# Refining a minibinder against a phosphate ABC transporter substrate-binding protein

The surface this binder covers consists of a helix, the loop after it and a short strand, with aromatic and aliphatic side chains bordered by charged ones. It belongs to a phosphate ABC transporter substrate-binding protein from Gammaproteobacteria, and an 89-residue minibinder meets it with two helices.

Target: MSKKLSLLALLALLPLTAQADGQWIMIVHQSETGSQAASRRSLPDPRSVLMGRQVRWEDGSNIDLVLPSKASGVLDELSTVLGLRDASAFQRHWLRLAFGGRADPPRFLGSTEEILQFVRATPGAASVIWSESIDNLGVDTSPL

Starting binder: MSEKEEEAEEELKELAKILKEAIRMLRRIREMYRRIKSGGSSPEDEKGLEEEIKKFIRIMERFRPMIIDMLEDILELLEKIEEEEEKKE

The two are predicted to dock like this:
């Protein structure tokens, strides 16, 4: 039972780098005083937020949701990840919720940078981006 | 009915549900207005009407491109149904 042999086996099994191609992450406004990871680990389920099933934070305040616009070019992929056929089905889902009074109408922004800027600046905001990094974004993150 | 025609009709039914929700929202606004005009006006009633109108305007503004896309989708689906019915003749 050699420690050197076990360490070599472990190193041989690890991929060379954990370089992610990227992933869909929910992003949430990160306040200076509320930047406590333990108190924020109870973020709502990202899929429930993005589909409008969860419209309030735990404290009862409204989630100020931002979504990628169809012009962003990523809405088809996001929609498929969320279990919908395409961007049009996603848009129809949200139109129905908004007119039915089940959710406030979300904002739509056309780029990742616009989305990040809005969420960083707006308490109570949440959104979704495709990102290769989960750190140093200036927002709280929760993978889909 | 062909599979293509059946899919188009099902999508039209889903779009009609969205239109029905929009109409229901407008009916709620009209009813709130009627109650205020009938003499039961309070600051809370007037604020509620104002907020509901603001919600409708926000939906129209935030969803304008999607509403246009939806109307174009309706037209395309109707054309597909007409094409499938003509092929059956």
């Amino acid at each position: 039972m050699s420690k050197k042999l076990s360490l070599l086996a472990l190193l041989a099994l690890l991929p060379l780098t954990a370089q992610a191609d990227g992933q869909w992450i929910m992003i949430v406004h990160q306040s200076e005083t509320g930047s406590q990871a333990a108190s924020r680990r109870s973020l709502p389920d990202p899929r429930s937020v993005l589909m409008g099933r969860q419209v309030r934070w735990e404290d009862g305040s409204n989630i100020d949701l931002v979504l990628p616009s169809k012009a962003s070019g990523v809405l088809d992929e996001l929609s498929t990840v969320l279990g919908l056929r395409d961007a049009s089905a996603f848009q129809r889902h949200w139109l129905r919720l908004a007119f039915g009074g089940r959710a406030d109408p979300p904002r739509f922004l056309g780029s990742t940078e616009e989305i990040l800027q809005f969420v960083r600046a707006t308490p109570g905001a949440a959104s979704v981006i495709w990102s290769e990094s989960i750190d140093n974004l200036g927002v709280d993150t929760s993978p889909l | 009915m062909s599979e293509k025609e059946e899919e188009a009709e099902e999508e039209l039914k889903e779009l009609a549900k969205i239109l029905k929700e929009a109409i229901r929202m407008l009916r709620r606004i009209r009813e709130m207005y009627r109650r205020i005009k009938s003499g039961g006006s309070s600051p809370e009633d007037e604020k509620g009407l104002e907020e509901e109108i603001k919600k409708f305007i926000r939906i129209m503004e935030r969803f304008r491109p999607m509403i246009i896309d939806m109307l174009e989708d309706i037209l395309e689906l109707l054309e597909k149904i007409e094409e499938e019915e003509e092929k059956k003749e």

All structures and outcomes here are computed predictions, and none has been checked by experiment. Each step mutates the best design so far and is compared with it. Residues numbered above 89 are always the target's, and lower numbers are the binder's unless stated otherwise.

## R62E

Binder Arg62, on helix 2, hydrogen-bonds to the target's Pro105 backbone and sits beside the like-charged Arg107. Does reversing its charge help?

The prediction hardly moves, so arginine stays. Glu62 touches Arg107 and bonds to the Phe108 backbone, while binder Arg58 takes over the Pro105 bond, perhaps making this an even trade.

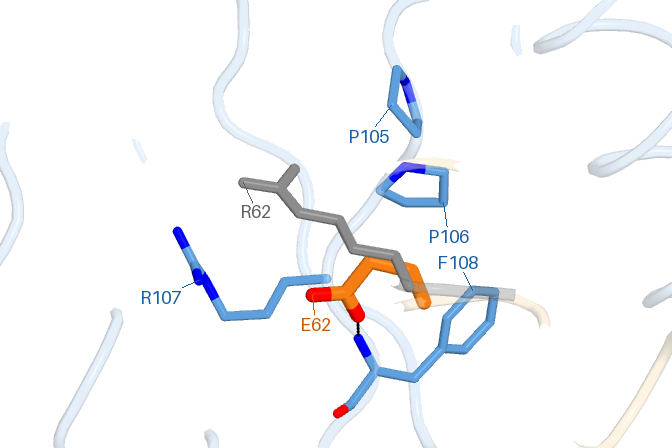
R62E near target Pro105, Pro106, Arg107 and Phe108, with the old side chain gray, the new one orange and the target blue. These views use one predicted model apiece and draw its polar contacts as dashes; the text goes by what most predictions agree on, which may be fewer bonds.

## E11M + I67M

Glu11, on helix 1, forms a salt bridge with target Arg85, and Ile67, on helix 2, rests against Leu95. What happens when both become methionine?

The pair is predicted to bind more weakly and is dropped. Met11 finds no lasting partner and Met67 only grazes Leu95. Either loss could outweigh a new hydrogen bond from binder Arg28 to the Phe99 backbone.

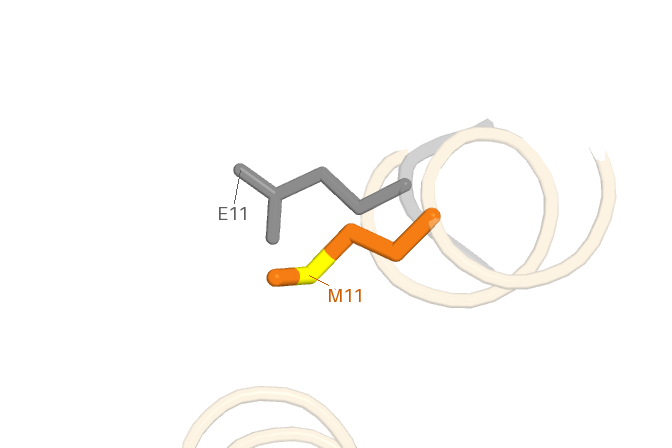
E11M, with the old binder laid onto the new pose and no target residue near enough to draw.

## A22M

Ala22 on helix 1 touches target Phe99. How does a longer side chain fare?

The calculation favors it, and A22M is carried forward. Met22 lies against the same ring, while binder Met25 loses its contact there. A flexible, nonpolar chain probably covers the ring better than alanine's methyl group.

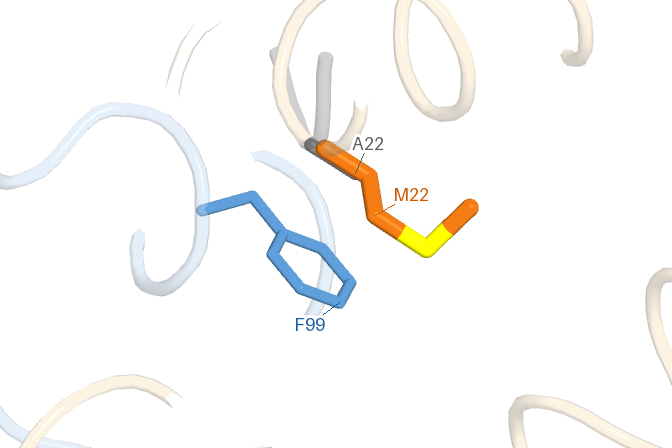
A22M beside target Phe99.

## G48A

Gly48 on helix 2 makes no consistent contact with the target. Does alanine, usually a better helix former, matter here?

The predicted effect is neutral, and glycine remains. Ala48 also stays clear of the target, which likely explains the indifference.

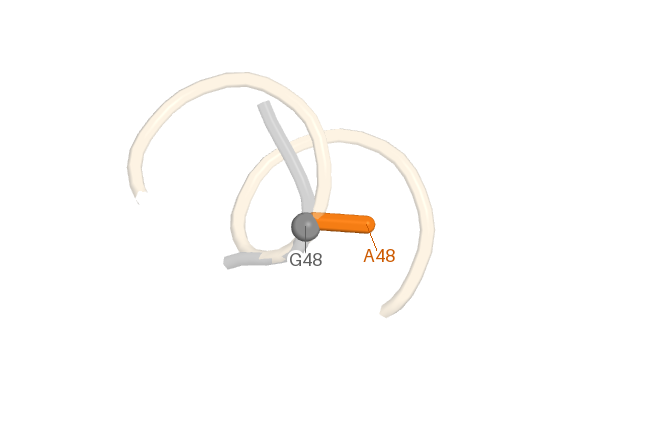
G48A, with no target residue near enough to draw.

## R62G + M66L

Arg62 lies along Pro105 and Arg107, and Met66, a turn further along helix 2, meets Gln91 and Phe108. What do glycine and leucine change?

Predicted binding is about the same, so neither is kept. Gly62 merely brushes the target, while Leu66 adds Leu95 to the old partners. Gains elsewhere, including Met70 against Leu95, may offset losses such as Phe56 against Phe99.

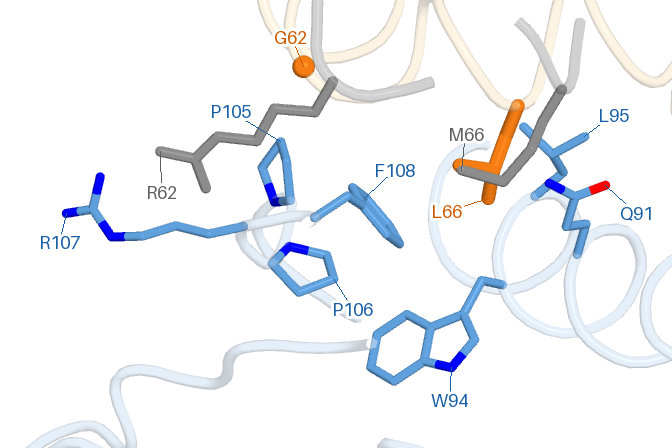
R62G + M66L among target Gln91, Trp94, Leu95 and Pro105 through Phe108.

## F63W + D69E

On helix 2, Phe63 nestles among Trp94, Leu95, Ala98, Pro105, Pro106 and Phe108, while Asp69 pairs with target Lys70. What comes of enlarging both?

The predicted effect is strongly negative, and the pair is discarded. Trp63 keeps those neighbors and adds a hydrogen bond to the Pro106 backbone, and Glu69 keeps the salt bridge. The contacts don't explain the drop, though tryptophan may crowd the site.

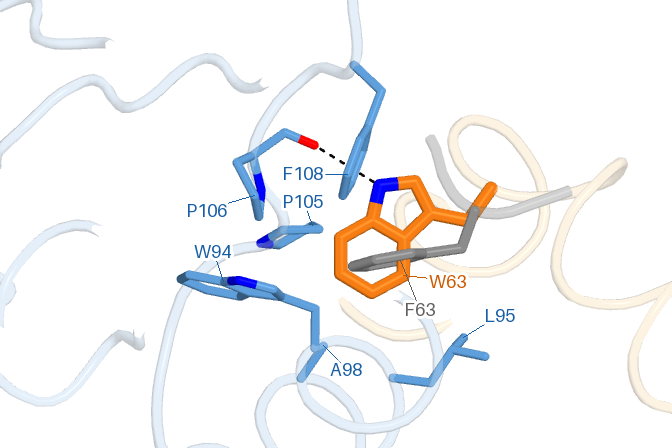
F63W among target Trp94, Leu95, Ala98, Pro105, Pro106 and Phe108.

## M22N

Met22 leans on target Phe99. Can asparagine do the same job?

This version is predicted to bind more weakly, so methionine stays. Asn22 still reaches the ring, now joined by Ile18 and Met25, but a short polar amide is probably a poorer match for that nonpolar surface.

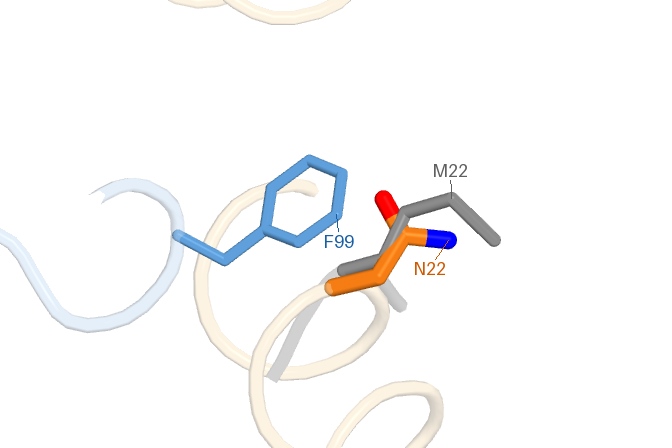
M22N beside target Phe99.

## I18N + F63Y

Ile18 on helix 1 spans Arg92, Leu95 and Arg96, and Phe63 occupies the hydrophobic patch around Trp94. How are more polar replacements received?

The calculation strongly disfavors them, and both are dropped. Asn18 loses Leu95, Tyr63 loses Pro106, and Glu11 loses a salt bridge it had formed with Arg92. Either mutation could be costly, since both bring polar groups to nonpolar surface.

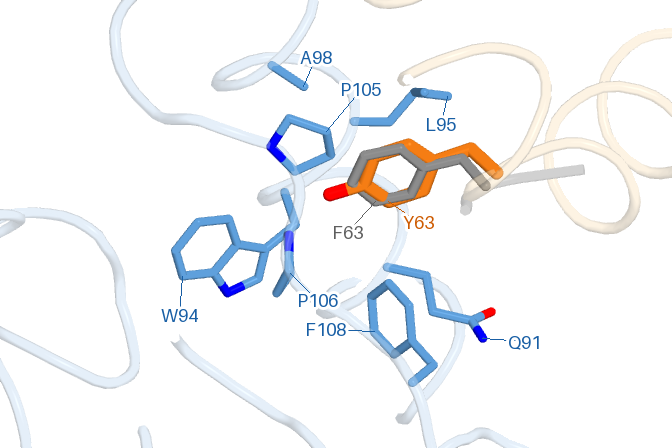
F63Y with target residues including Trp94, Leu95, Pro105 and Phe108.

## K55R + M66Q

Lys55 on helix 2 has no regular partner on the target, while Met66 touches Gln91 and Phe108. What do arginine and glutamine bring?

The design is predicted to bind more tightly, and both mutations are kept. Arg55 hydrogen-bonds to the Ala98 backbone, and Gln66 contacts Leu95 as well as Gln91 and Phe108. The new bond is a plausible contributor, but the two effects cannot be separated.

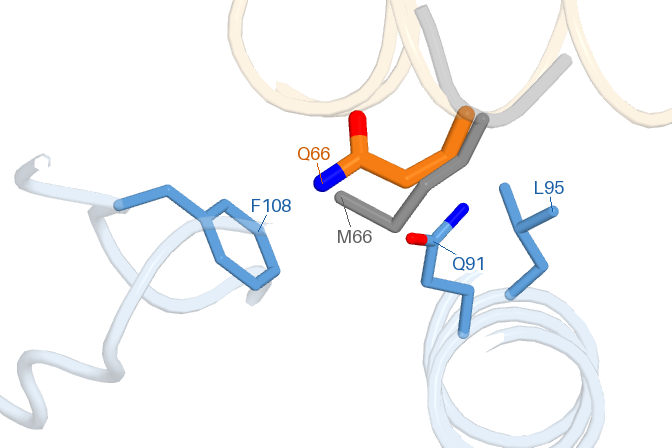
M66Q beside target Gln91, Leu95 and Phe108.

## E21Y

Glu21 on helix 1 borders Phe99. Would an aromatic ring make a difference?

The calculation shows no real preference, and glutamate stays. Tyr21 spreads across Arg96, Phe99 and Gly100, suggesting that extra coverage here is worth little.

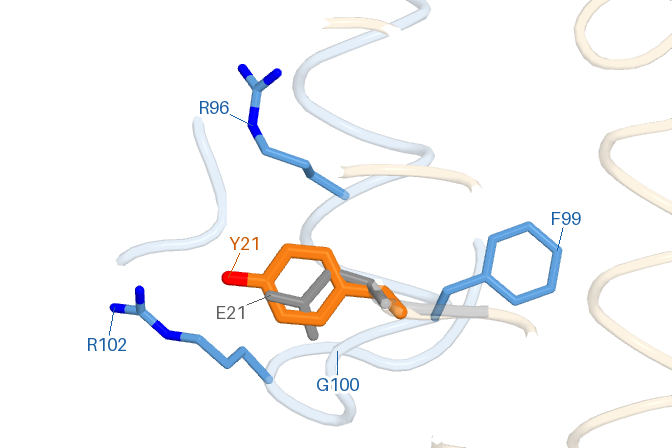
E21Y near target Arg96, Phe99, Gly100 and Arg102.

## I18L + D73E

Ile18 now touches Arg92 and Leu95, and Asp73 on helix 2 forms a salt bridge with Arg92. Do two conservative swaps register?

Their predicted effect is negative, so neither is retained. Leu18 adds Arg96 and Glu73 keeps the bridge, but Glu21 loses Phe99. These small shifts offer no clear explanation.

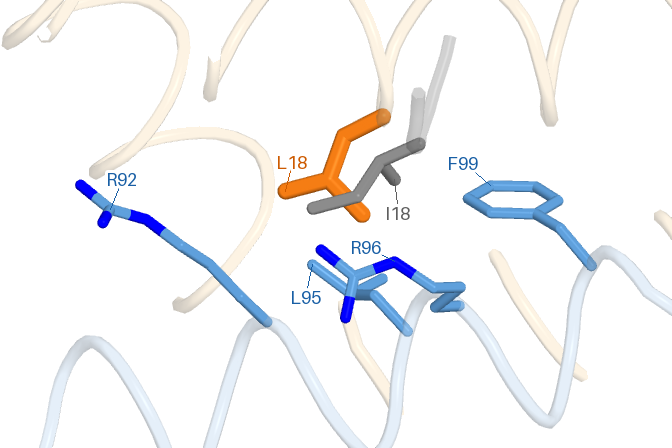
I18L near target Arg92, Leu95, Arg96 and Phe99.

## R58H

Arg58 on helix 2 pairs with Asp104 and rests on Pro105 in the target's loop. How does histidine compare?

Predicted binding is essentially unchanged, and arginine remains. His58 keeps Pro105 without the salt bridge, which suggests that this charge pair contributes little.

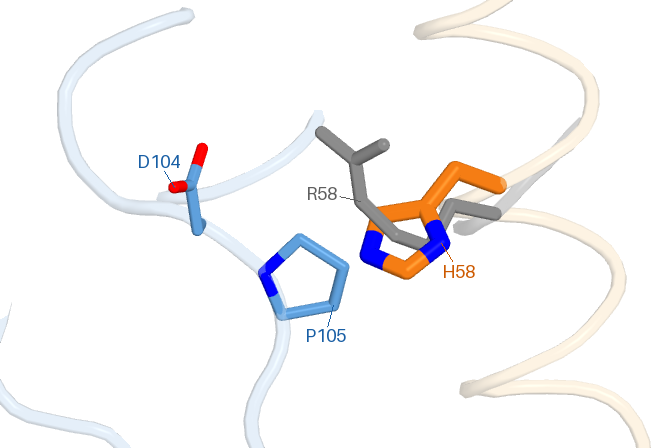
R58H beside target Asp104 and Pro105.

## R55M + F63W

Arg55 bonds to the Ala98 backbone, and Phe63 sits between the target's helix and strand. What if they become methionine and tryptophan?

The result is predicted to bind far more weakly and is set aside. Met55 trades the hydrogen bond for contact with Asp104 and Pro105. Trp63 bonds to the Pro106 backbone but loses Ala98. Tryptophan is common to two large drops, making it the likelier cause, though neither step isolates it.

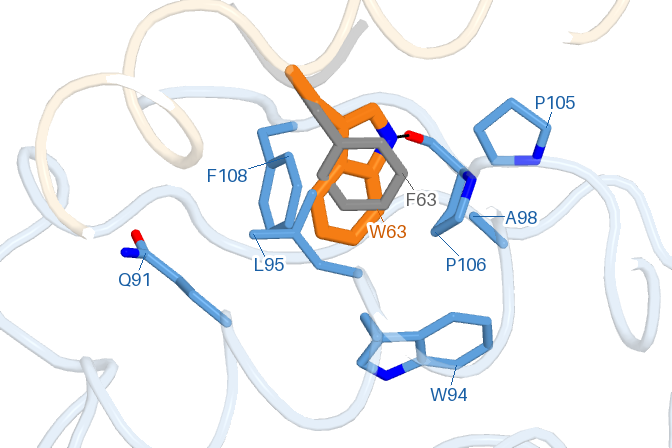
F63W with target residues including Trp94, Ala98, Pro106 and Phe108.

## F63Y

Phe63 contacts a nonpolar cluster that includes Trp94, Leu95 and Phe108. What does tyrosine do on its own?

It is strongly disfavored by the calculation and is not kept. Tyr63 has the same neighbors, but Ile59 loses Pro105 and Arg62 loses Arg107. The added hydroxyl probably lacks room or a polar partner, and it could account for the earlier I18N + F63Y result.

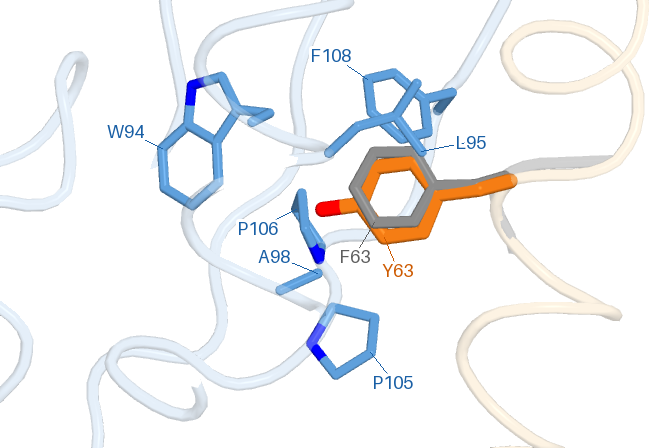
F63Y among target Trp94, Leu95, Ala98, Pro105, Pro106 and Phe108.

## L15S + E21Q

Along helix 1, Leu15 lies against Arg92 and Glu21 against Phe99. How do serine and glutamine fare?

Predicted binding weakens, and the pair is dropped. Ser15 no longer holds the target, while Gln21 touches Arg96 and Phe99. Binder Glu14 gains a salt bridge with Arg96, but several helix 2 contacts disappear. Since position 21 tolerates tyrosine, losing leucine is the more probable cause.

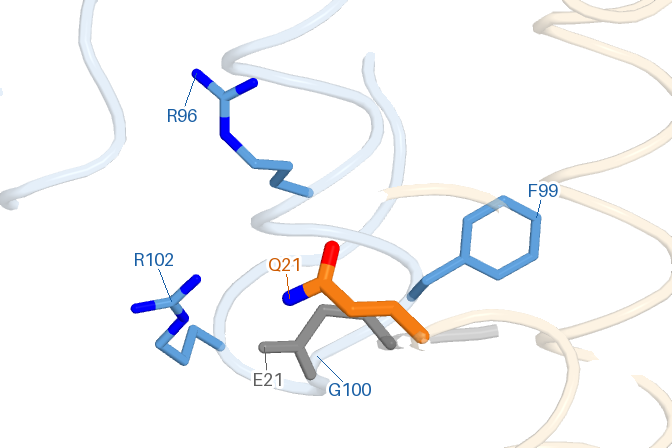
E21Q near target Arg96, Phe99, Gly100 and Arg102.

## M22E + R62H

Met22 covers Phe99, and Arg62 runs along Pro105 and Arg107. What follows from glutamate and histidine?

The predicted effect is large and negative, so both are discarded. The binder cannot be placed reliably, leaving no contacts to interpret. A charge beside Phe99 is the main suspect, because position 62 accepts other drastic changes while asparagine is already disfavored at 22.

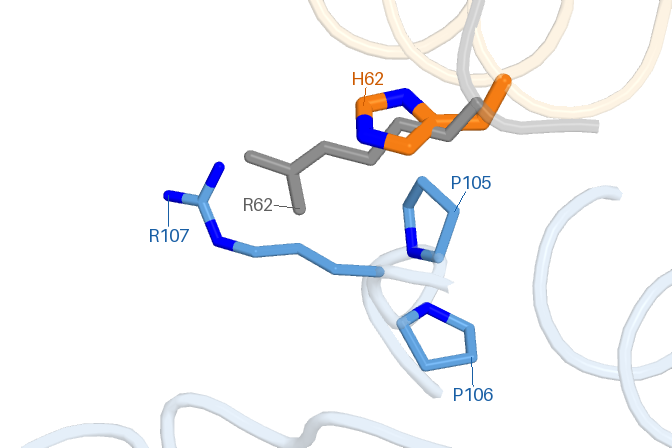
R62H with target Pro105, Pro106 and Arg107.

## I59T

Ile59 on helix 2 bridges Ala98, Phe99 and Pro105. Can threonine, also branched but smaller and polar, stand in?

The mutant is predicted to bind much more weakly, and isoleucine stays. Thr59 retains Phe99 and Pro105 but loses Ala98. It likely underfills the space while bringing a hydroxyl into nonpolar surroundings.

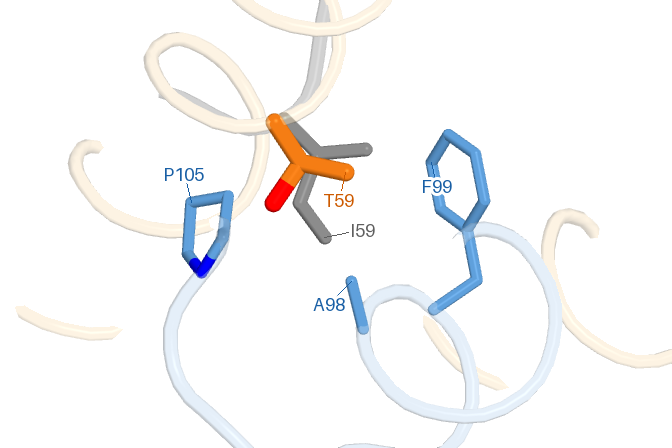
I59T beside target Ala98, Phe99 and Pro105.

## F63M

Phe63 presses its ring into the patch formed by Trp94, Leu95, Ala98, Pro105, Pro106 and Phe108. How does methionine fit?

The calculation favors it, and F63M joins the best design so far. Met63 gives up Ala98 and Pro106 but keeps the rest. Elsewhere Ile18 gains Arg96, Arg62 gains Pro106 and Ile67 gains Phe99, while Phe56 leaves Phe99 and Arg58 leaves Pro105. A slimmer, flexible nonpolar chain may let the helices settle more comfortably than a ring does.

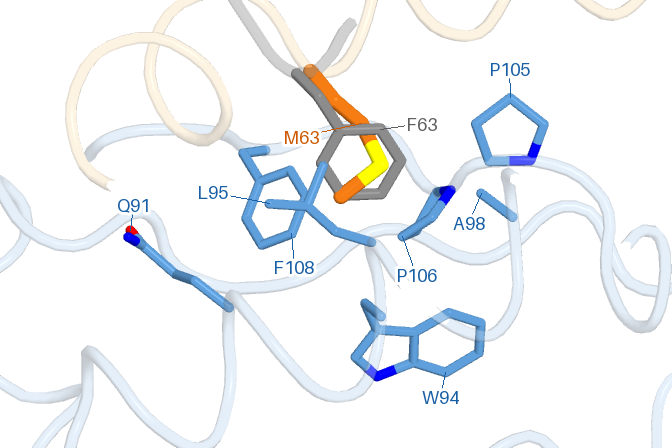
F63M with target residues including Trp94, Leu95, Pro105 and Phe108.

## M70Y

Binder Met70 on helix 2 touches Leu95. What does tyrosine do here?

The predicted effect is negative, so methionine remains. Tyr70 meets Arg92 instead, Glu11 and Leu15 stop resting against that arginine, and Gln66 loses Leu95. The ring may displace useful neighbors, despite a new salt bridge from Asp73 to target Lys70.

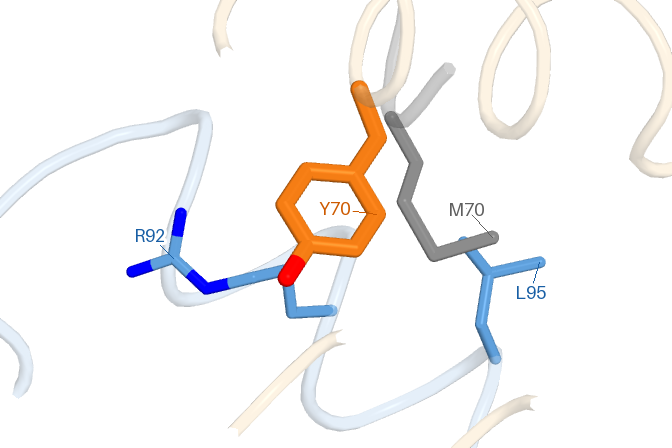
M70Y near target Arg92 and Leu95.

## A22M + K55R + F63M + M66Q

The best design overall carries these four mutations and is predicted to bind far more tightly than the start, with a confidently modelled interface.

Final binder: MSEKEEEAEEELKELAKILKEMIRMLRRIREMYRRIKSGGSSPEDEKGLEEEIKRFIRIMERMRPQIIDMLEDILELLEKIEEEEEKKE

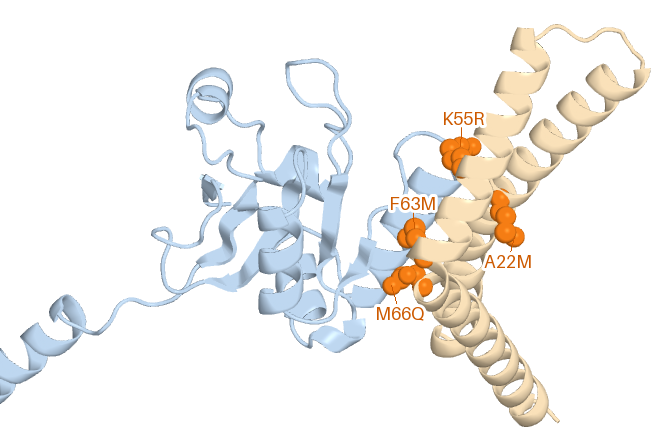
The final complex, with the target pale blue, the binder pale orange and the mutated side chains as orange spheres.

## What this target wants from a binder

The predictions favor well-fitted nonpolar side chains at the center: methionine at binder position 22 against target Phe99, isoleucine at 59 across Ala98, Phe99 and Pro105, and methionine at 63 among Trp94, Leu95, Pro105 and Phe108. Met70 supports them at Leu95. Leu15, Ile18 and Ile67 also look worth keeping, although that evidence comes from paired mutations.

Around this center, the calculation favors Arg55 and Gln66 together, with the arginine reaching the target's Ala98 backbone. Positions 21, 58 and 62 appear more forgiving.

The changes to avoid, by these predictions, are polar residues at 22 or 59, tyrosine at 63 or 70, and probably tryptophan at 63. On this surface, the fit and polarity of a side chain seem to matter more than how many neighbors it touches.